Reading an Antibody Interface: VH and VL Substitutions on a DUF4111 Domain Protein

The surface covered here is mostly helical, with a greasy strip of isoleucine, leucine and proline side chains bordered by charged and polar ones. It belongs to the target, a DUF4111 domain-containing protein from Pseudomonadota, and the binder is an antibody Fv made of VH and VL. All structures are models, and every verdict on binding is computed from them, not measured at the bench. Residues are numbered sequentially along each chain shown.

Target sequence: MSVKNGRITTLARIWRTVETDTISSKPAAASWSIKQLPQEYILVMHRAKAICIGEEKEYWDDIKALIKPCADFISDKINFKLARINLSENTYKSINMLNE

Starting design: VH: QVQLVQSGGEVKKPGASVKVSCKASGYNFTDYSISWVRQAPGQGLEWMGWITFKDGDTNYEQKFQGRVTMTTDTSTGTAYMELRSLTSDDTAVYYCARGLGRINVLAPLFDFAVWGQGTTVTVSS VL: DIQLTQSPDSLAVSLGERATINCKSSQSLYGSATKRNSLAWYQQKPGQPPKLLIYWGKILASGVPDRFSGSGSGTDFTLTISSLQAEDVAVYYCQQSYFLPITFGGGTKVDIK

Computed backbone of the complex, before any changes:
């Protein structure tokens, strides 16, 4: 399982659902998340989106060191918000996508 | 040489729209993004939004969301910014700007090393 | 949104003297993953677009004279002109790029005393 591509865009989808109670595609959620990311992680998310939609081959070597920090940032945002909301049907669906 | 050349100044009435062009040349523009920044007379700089050349992905500052549309034409290397429902508060010089960094490398995306010459838009009744 | 506050609003400095401009950010601009501060400085002369002087808080842009330097980290940043020249009369802006939207300081006008 590629931690780099699948997890980053999946985390973006969960993040959007938790924040907005809206279900979206992985590419749409990636675009949404860029508005909330520190600049240092925009490249990671943009690369992940491009790979997800087949516009680039999977290649992470030049940004490898940023992948885990980016994923951790998004996970922390998700966990912070989850502590403050009642879970909705959309949120349950997004969380269950991590287990697929 | 690396260059951004903008369309000429315009005078508009309130309620109209304006579309400013920004022609990129002298570099591989499909690897980059364009930001639009405006400056009202005697005022500071205001970032309006950002568009990636290749994908056409946009991020608009909230104040302009719903009134601005940014597009690119990759065949000509031209970026466009359209601002609708103009008021006198939109009177400003409008700049396009390119960051140091390409969209797909570890380099600064929003440190604007290349600027267009500016397009003056005057909105008056 | 990240607010940037520049000080002073204006200053007058004798030729050859040091000019110092401060920029304070409402939140840290330090990227823990990259170890860089997302802070830039621009010079703008009347009728011209801004010119990039400094990025990442302290890195001199290509073609910028070394009398310009940037320092600081986190929330507090300084632009220094070590020996003011006549051509340095301009307005100077700081800019953050840590989070969208990109925001600028209000500017500092530098004049010859």
């Amino acid at each position: 399982m590629s931690v780099k591509n699948g997890r980053i865009t999946t985390l973006a989808r969960i993040w959007r659902t938790v924040e907005t109670d809206t279900i979206s595609s992985k590419p749409a959620a990636a675009s949404w998340s860029i508005k909330q990311l520190p600049q240092e992680y925009i490249l990671v998310m943009h690369r992940a989106k491009a790979i997800c939609i087949g516009e680039e081959k999977e290649y992470w070597d030049d940004i490898k060191a940023l992948i885990k920090p980016c994923a951790d940032f998004i996970s922390d945002k998700i966990n912070f918000k989850l502590a403050r909301i009642n879970l909705s049907e959309n949120t349950y669906k997004s969380i269950n996508m991590l287990n697929e | 040489q690396v260059q951004l050349v903008q369309s000429g100044g315009e005078v508009k009435k309130p309620g109209a729209s304006v579309k400013v062009s920004c022609k990129a040349s002298g570099y591989n523009f499909t690897d980059y993004s364009i930001s639009w920044v405006r400056q009202a007379p005697g005022q500071g700089l205001e970032w309006m939004g950002w568009i990636t050349f290749k994908d056409g992905d946009t991020n608009y500052e909230q104040k302009f969301q719903g009134r601005v549309t940014m597009t690119t034409d990759t065949s000509t290397g031209t970026a466009y910014m359209e601002l609708r429902s103009l008021t006198s508060d939109d009177t400003a010089v409008y700049y396009c700007a390119r960051g140091l960094g390409r969209i797909n490398v570890l380099a600064p995306l929003f440190d604007f090393a290349v600027w267009g010459q500016g397009t003056t838009v005057t909105v008056s009744s | 949104d990240i607010q940037l506050t520049q000080s002073p609003d204006s200053l007058a400095v004798s030729l050859g003297e040091r000019a110092t401009i401060n920029c304070k950010s409402s939140q840290s601009l330090y990227g823990s993953a990259t170890k860089r501060n997302s802070l830039a400085w621009y010079q703008q002369k009347p009728g011209q677009p801004p010119k990039l002087l400094i990025y990442w808080g302290k890195i001199l842009a290509s073609g910028v004279p070394d009398r310009f330097s940037g320092s600081g980290s986190g929330t507090d940043f300084t632009l220094t002109i070590s020996s003011l020249q006549a051509e340095d009369v301009a307005v100077y802006y700081c800019q953050q790029s840590y989070f969208l939207p990109i925001t600028f300081g209000g500017g500092t006008k530098v004049d010859i005393k």

In the starting model, VH Leu106 packs on target Leu43 and Leu66, and VH Leu109 on target Ile42. VH Asp57 forms a salt bridge with target Lys49. VL loops CDR-L1 and CDR-L3 lie along target Pro38, Gln39 and Glu40, with several hydrogen bonds from the VL backbone. This design is the first baseline; each mutant is compared with the baseline of the moment.

Mutant 1. The substitution is VL Phe99 to Leu, in CDR-L3. Phe99 packs on target Gln36, Leu37, Pro38 and Phe73. Predicted affinity stays about level, so the baseline is unchanged. Leu99 keeps only the packing on target Pro38. A smaller side chain reaches fewer neighbours, yet the lost contacts seem to cost little.

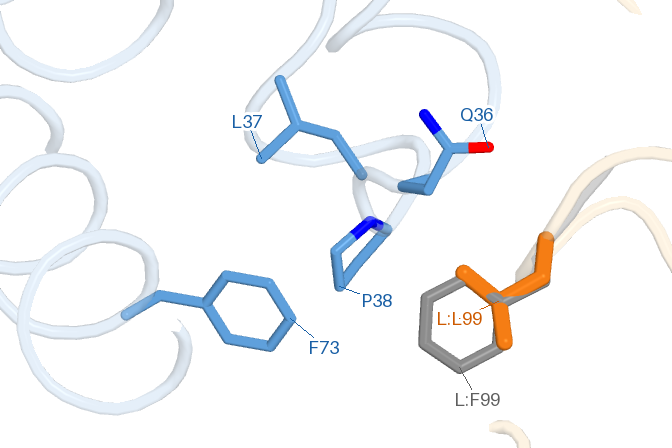
VL Phe99 (gray) replaced by Leu (orange), with target residues Gln36, Leu37, Pro38 and Phe73 in blue. Dashes in these pictures mark polar contacts in a single prediction; the text follows the consensus of the predictions, so the two can differ.

Mutant 2. Three substitutions arrive together: VH Ile103 to Met in CDR-H3, VL Ser38 to Ile in CDR-L1, and VL Phe99 to Leu again. Ile103 packs on target His46, Ser38 sits at the margin of target Gln39, and Phe99 has the contacts described above. The modelled interaction gets stronger, and this mutant becomes the baseline. Met103 still packs on His46, Ile38 stays marginal, and Leu99 packs on target Leu37 and Pro38. VH Asn104 loses its hydrogen bond to target Glu56. The contacts do not explain the gain. Leu99 alone is neutral, so the other two may matter, but nothing here separates them.

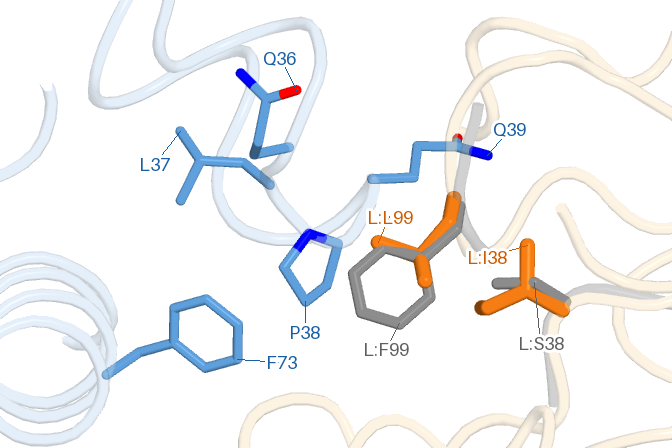
VL Phe99 to Leu and VL Ser38 to Ile, with target residues Gln36, Leu37, Pro38, Gln39 and Phe73.

Mutant 3. The substitution is VL Leu100 to Phe, in CDR-L3. Leu100 packs on target Ile34 and Ile42. The change is predicted to stabilize the complex, and the mutant becomes the baseline. Phe100 packs on target Lys35 and Ile42. Elsewhere, VH Lys54 gains a salt bridge with target Glu55, and VH Asp55 trades its hydrogen bond to target His46 for a salt bridge with target Lys49. A larger, aromatic side chain probably covers this greasy patch better, and the new charge pairs may help.

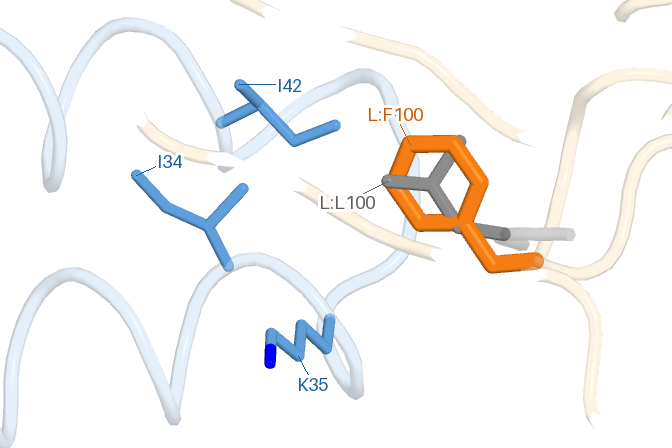
VL Leu100 to Phe, with target residues Ile34, Lys35 and Ile42.

Mutant 4. The same position is tested again: VL Phe100 to Ile. Phe100 packs on target Lys35 and Ile42. Predicted affinity decreases sharply, and the baseline stays. Ile100 makes only marginal contact with target Ile34, Lys35 and Ile42. Both salt bridges gained in mutant 3 disappear, as does a hydrogen bond from VH Asp57 to target Ser31, while VH Asp55 regains its bond to His46. The likely reason is the loss of the aromatic ring, which leaves the patch poorly filled.

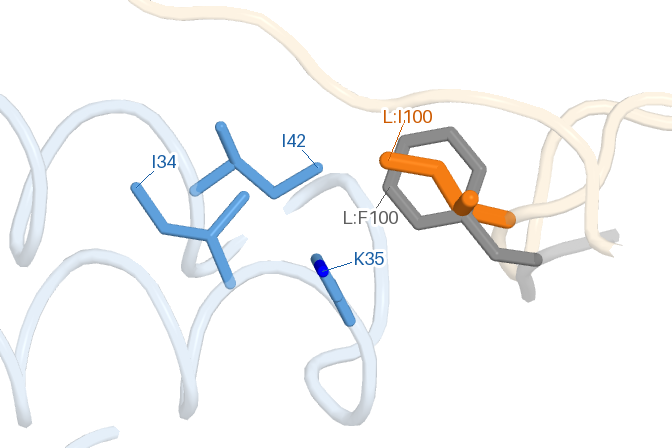
VL Phe100 to Ile, with target residues Ile34, Lys35 and Ile42.

Mutant 5. The substitution is VH Leu106 to Ile, in CDR-H3. Leu106 packs on target Leu43 and Leu66. The modelled interaction is essentially unchanged, and the baseline stays. Ile106 keeps both contacts and adds target Ile63; VH Trp50 now packs on target Ile34, while VL Thr34 leaves Leu66. Leu and Ile are equally large and equally greasy, which probably explains the tie.

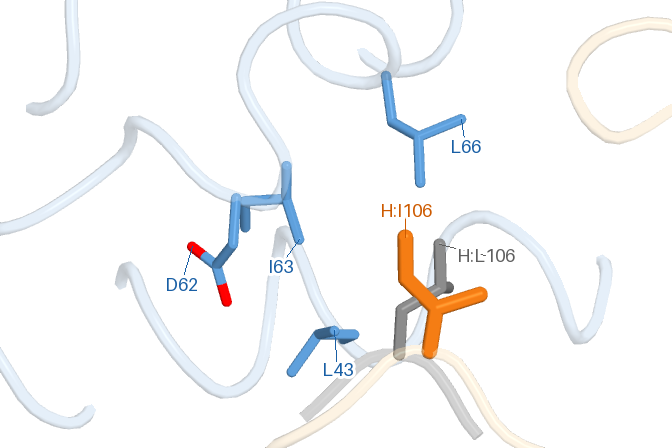
VH Leu106 to Ile, with target residues Leu43, Asp62, Ile63 and Leu66.

Mutant 6. The substitution is VL Tyr98 to Phe, in CDR-L3, which removes only a hydroxyl group. Tyr98 packs on target Pro38 and shares a backbone-to-backbone hydrogen bond with target Gln39. The change is predicted to destabilize the complex, so the baseline stays. Phe98 keeps the backbone bond but loses the packing on Pro38. VH Trp50 packs on target Ile34, and the VH Asn59 side chain bonds to the backbone of target Lys35, without making up the difference. The hydroxyl's polarity may suit this mixed surface.

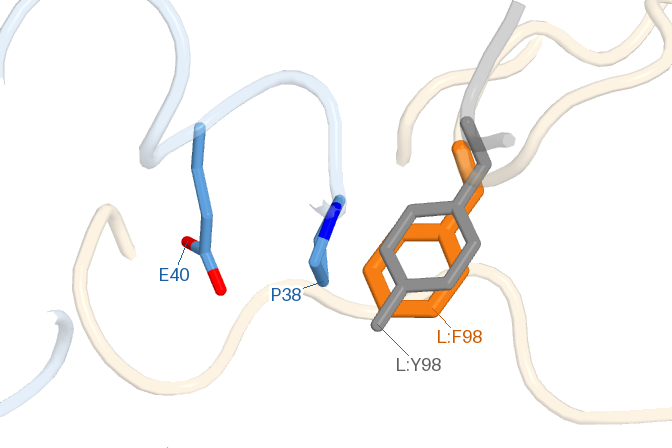
VL Tyr98 to Phe, with target residues Pro38 and Glu40.

Mutant 7. Three substitutions come together: VH Lys54 to Arg in CDR-H2, VH Leu109 to Ile in CDR-H3, and VL Ser97 to Glu in CDR-L3. Lys54 forms a salt bridge with target Glu55. Leu109 packs on target Gln39 and Ile42 and makes a backbone hydrogen bond to Gln39. Ser97 bonds to Gln39 through both backbone and side chain. Predicted affinity decreases, and the baseline stays. All three new residues make only marginal contact, and VH Phe110 no longer packs on Gln39. The lost bonds and salt bridge fit the result, but the blame cannot be divided.

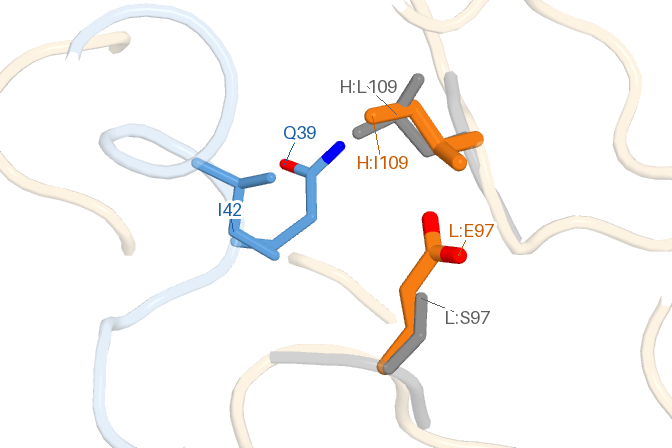
VH Leu109 to Ile and VL Ser97 to Glu, with target residues Gln39 and Ile42.

Mutant 8. The substitution is VL Leu99 to Trp, in CDR-L3. Leu99 packs on target Pro38. The modelled interaction gets weaker, and the baseline stays. Yet Trp99 packs on target Pro38, Phe73 and Lys77, VH Trp50 gains target Ile34, and VH Phe110 gains target Ile42. The contacts do not explain the loss; more contact is not always better binding, even in a model.

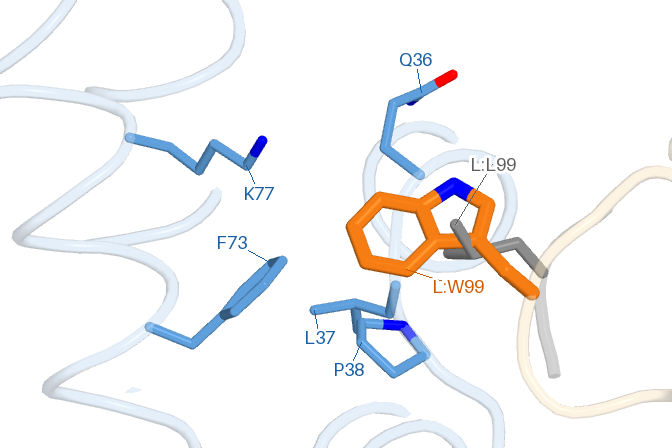
VL Leu99 to Trp, with target residues Gln36, Leu37, Pro38, Phe73 and Lys77.

Mutant 9. The substitution is VL Ile38 to Leu, in CDR-L1. Ile38 sits at the margin of target Gln39. The change is predicted to destabilize the complex, leaving the baseline in place. Leu38 now packs on Gln39 and VH Trp50 on target Ile34, but VH Leu109 loses its backbone hydrogen bond to Gln39. These mixed changes give no clear reason.

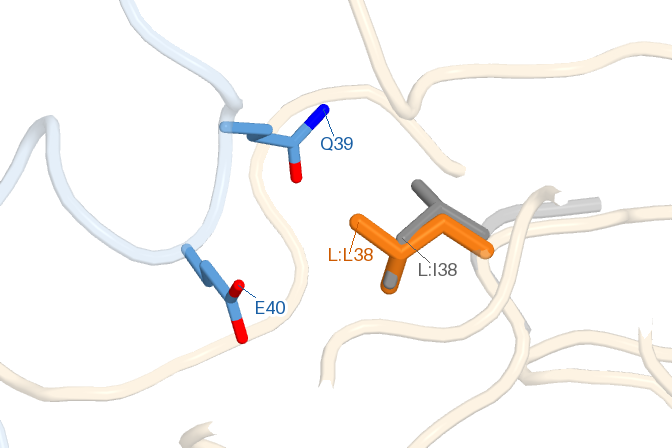
VL Ile38 to Leu, with target residues Gln39 and Glu40.

Mutant 10. The substitution is VL Ile38 to Tyr, at the same marginal position. Predicted affinity increases, and this mutant becomes the baseline. Tyr38 packs on target Gln39 and Glu40. VL Ser32 gains a backbone hydrogen bond to Glu40 and VL Tyr98 gains a hydrogen bond to it, while VL Thr34 loses one. Tyr is both large and partly polar, which probably suits this polar edge better than a purely greasy side chain.

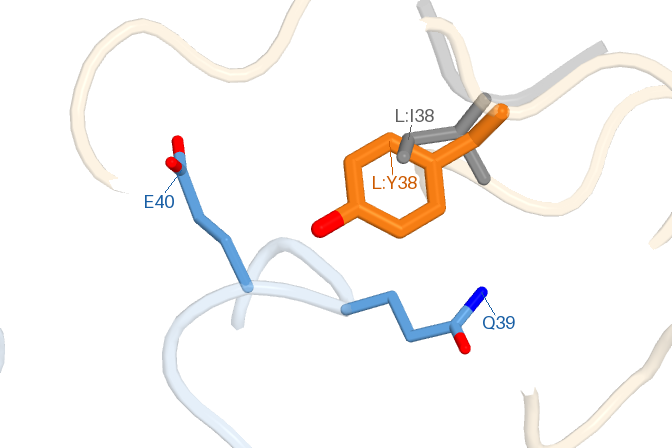
VL Ile38 to Tyr, with target residues Gln39 and Glu40.

Mutant 11. The substitution is VL Gly31 to Phe, in CDR-L1. Gly31, with no side chain, lies at the margin of target Glu40. The modelled interaction gets much weaker, and the baseline stays. The model does not place Phe31 reliably, so its contacts cannot be read. The loop may have no room for so large a side chain.

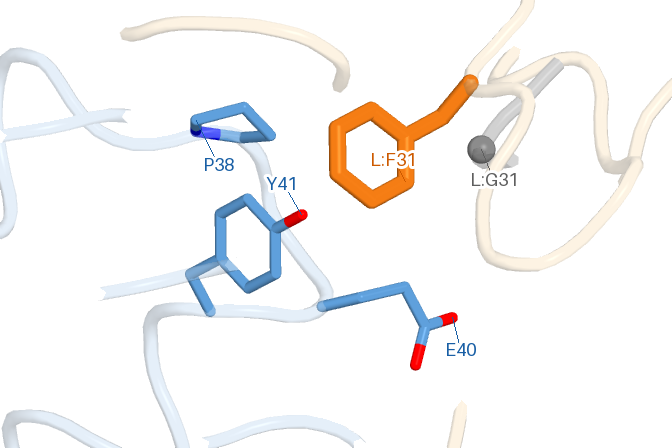
VL Gly31 to Phe, with target residues Pro38, Glu40 and Tyr41.

Mutant 12. The substitution is VH Phe53 to Pro, in CDR-H2. Phe53 has no lasting contact with the target. Predicted affinity barely moves, and the baseline stays. Pro53 makes no lasting contact either. VH Asp55 is no longer close to the like-charged target Glu55, but VH Met103 loses its packing on target His46. A residue away from the target plausibly matters little.

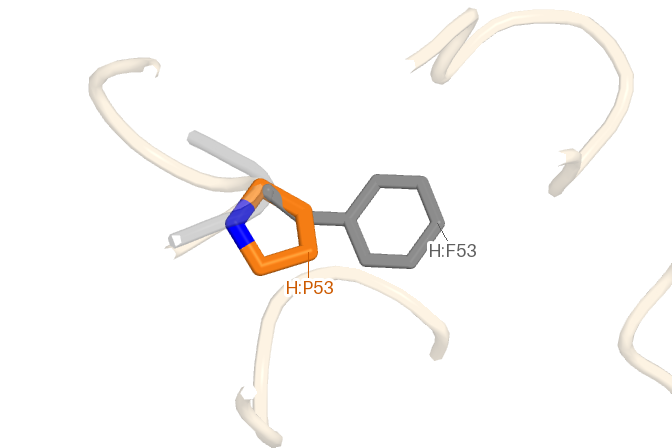
VH Phe53 to Pro, with no target residue close enough to be drawn.

Mutant 13. The substitution is VL Lys58 to Ser, in CDR-L2. Lys58 also lacks a lasting target contact. The complex is predicted to be neither stabilized nor destabilized, and the baseline stays. Ser58 makes no lasting contact, though VL Tyr98 now packs on target Glu40. Distance from the target again seems a sufficient reason.

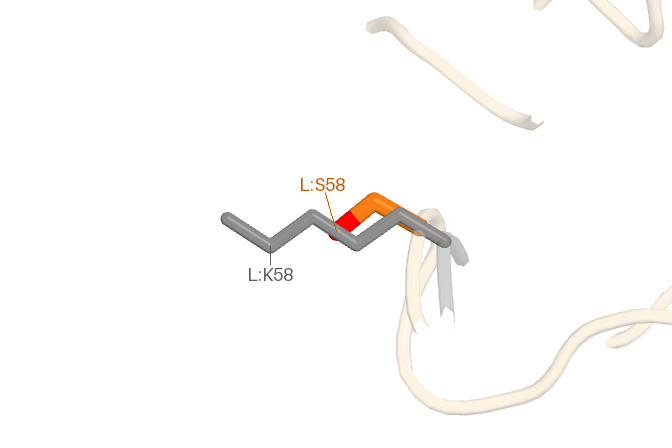
VL Lys58 to Ser, with no target residue close enough to be drawn.

Mutant 14. The substitution is VH Leu109 to Val, in CDR-H3. Leu109 packs on target Gln39 and Ile42 and makes a backbone hydrogen bond to Gln39. The modelled interaction holds about even, and the baseline stays. Val109 keeps only marginal contact with Gln39. The contacts lost would suggest a penalty, so they do not explain the tie.

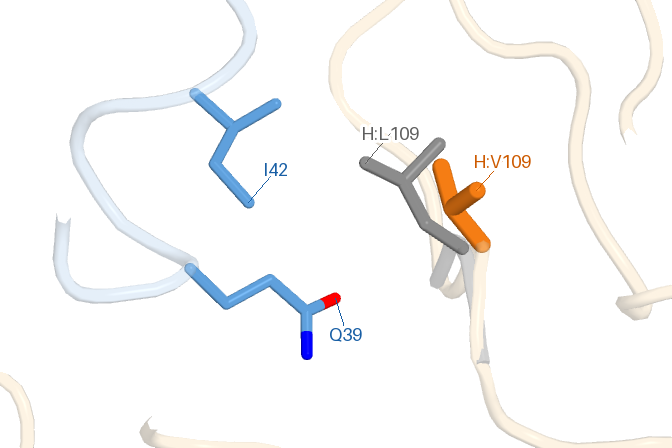
VH Leu109 to Val, with target residues Gln39 and Ile42.

Mutant 15. Three substitutions combine: VH Phe53 to Pro, VH Met103 to Phe and VL Tyr38 to Ser. Phe53 has no lasting contact, Met103 packs on target His46, and Tyr38 packs on target Gln39 and Glu40. Predicted affinity decreases, and the baseline stays. Phe103 loses His46, Ser38 is marginal, and VH Leu109 no longer packs on Gln39 or Ile42, though VL Thr34 regains a hydrogen bond to Glu40. Pro53 alone is neutral, so suspicion falls on the other two, unseparated.

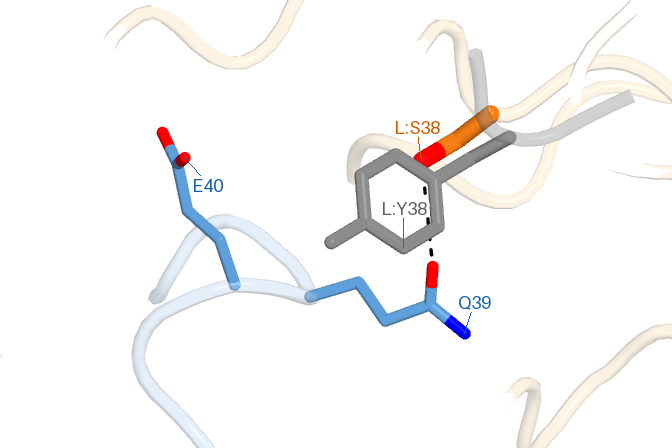
VL Tyr38 to Ser, with target residues Gln39 and Glu40.

The overall best is mutant 10, predicted to bind far more strongly than the starting design. It carries VH Met103 and VL Tyr38, Leu99 and Phe100.

Final design: VH: QVQLVQSGGEVKKPGASVKVSCKASGYNFTDYSISWVRQAPGQGLEWMGWITFKDGDTNYEQKFQGRVTMTTDTSTGTAYMELRSLTSDDTAVYYCARGLGRMNVLAPLFDFAVWGQGTTVTVSS VL: DIQLTQSPDSLAVSLGERATINCKSSQSLYGSATKRNYLAWYQQKPGQPPKLLIYWGKILASGVPDRFSGSGSGTDFTLTISSLQAEDVAVYYCQQSYLFPITFGGGTKVDIK

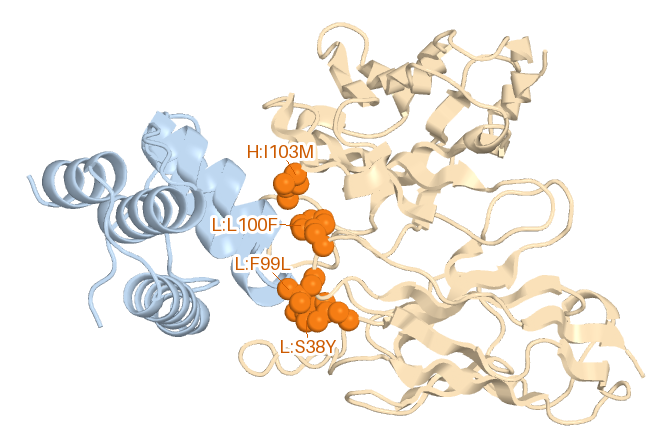
The whole final complex, target pale blue and binder pale orange, with side chains that differ from the start as orange spheres.

What does this target want from a binder? The predictions favor an aromatic Phe at VL 100, over target Lys35 and Ile42; Leu is weaker there and Ile much weaker. At VL 38, beside target Gln39 and Glu40, they favor Tyr over Ile or Leu. At VL 98 they favor Tyr over Phe. VL 99 accepts Leu or Phe, but Trp is disfavored. VH 106 needs a greasy side chain, Leu or Ile, against target Leu43 and Leu66, while VH 109 tolerates Leu or Val. VH Asp55 and Asp57 face target Lys49 with opposite charge, a sensible pairing that no mutant tests directly. Avoid bulk at VL Gly31. Be wary of Glu at VL 97 and Phe at VH 103, though each appears only in a weaker combination. VH 53 and VL 58, away from the target, offer little to gain or lose in the substitutions tried.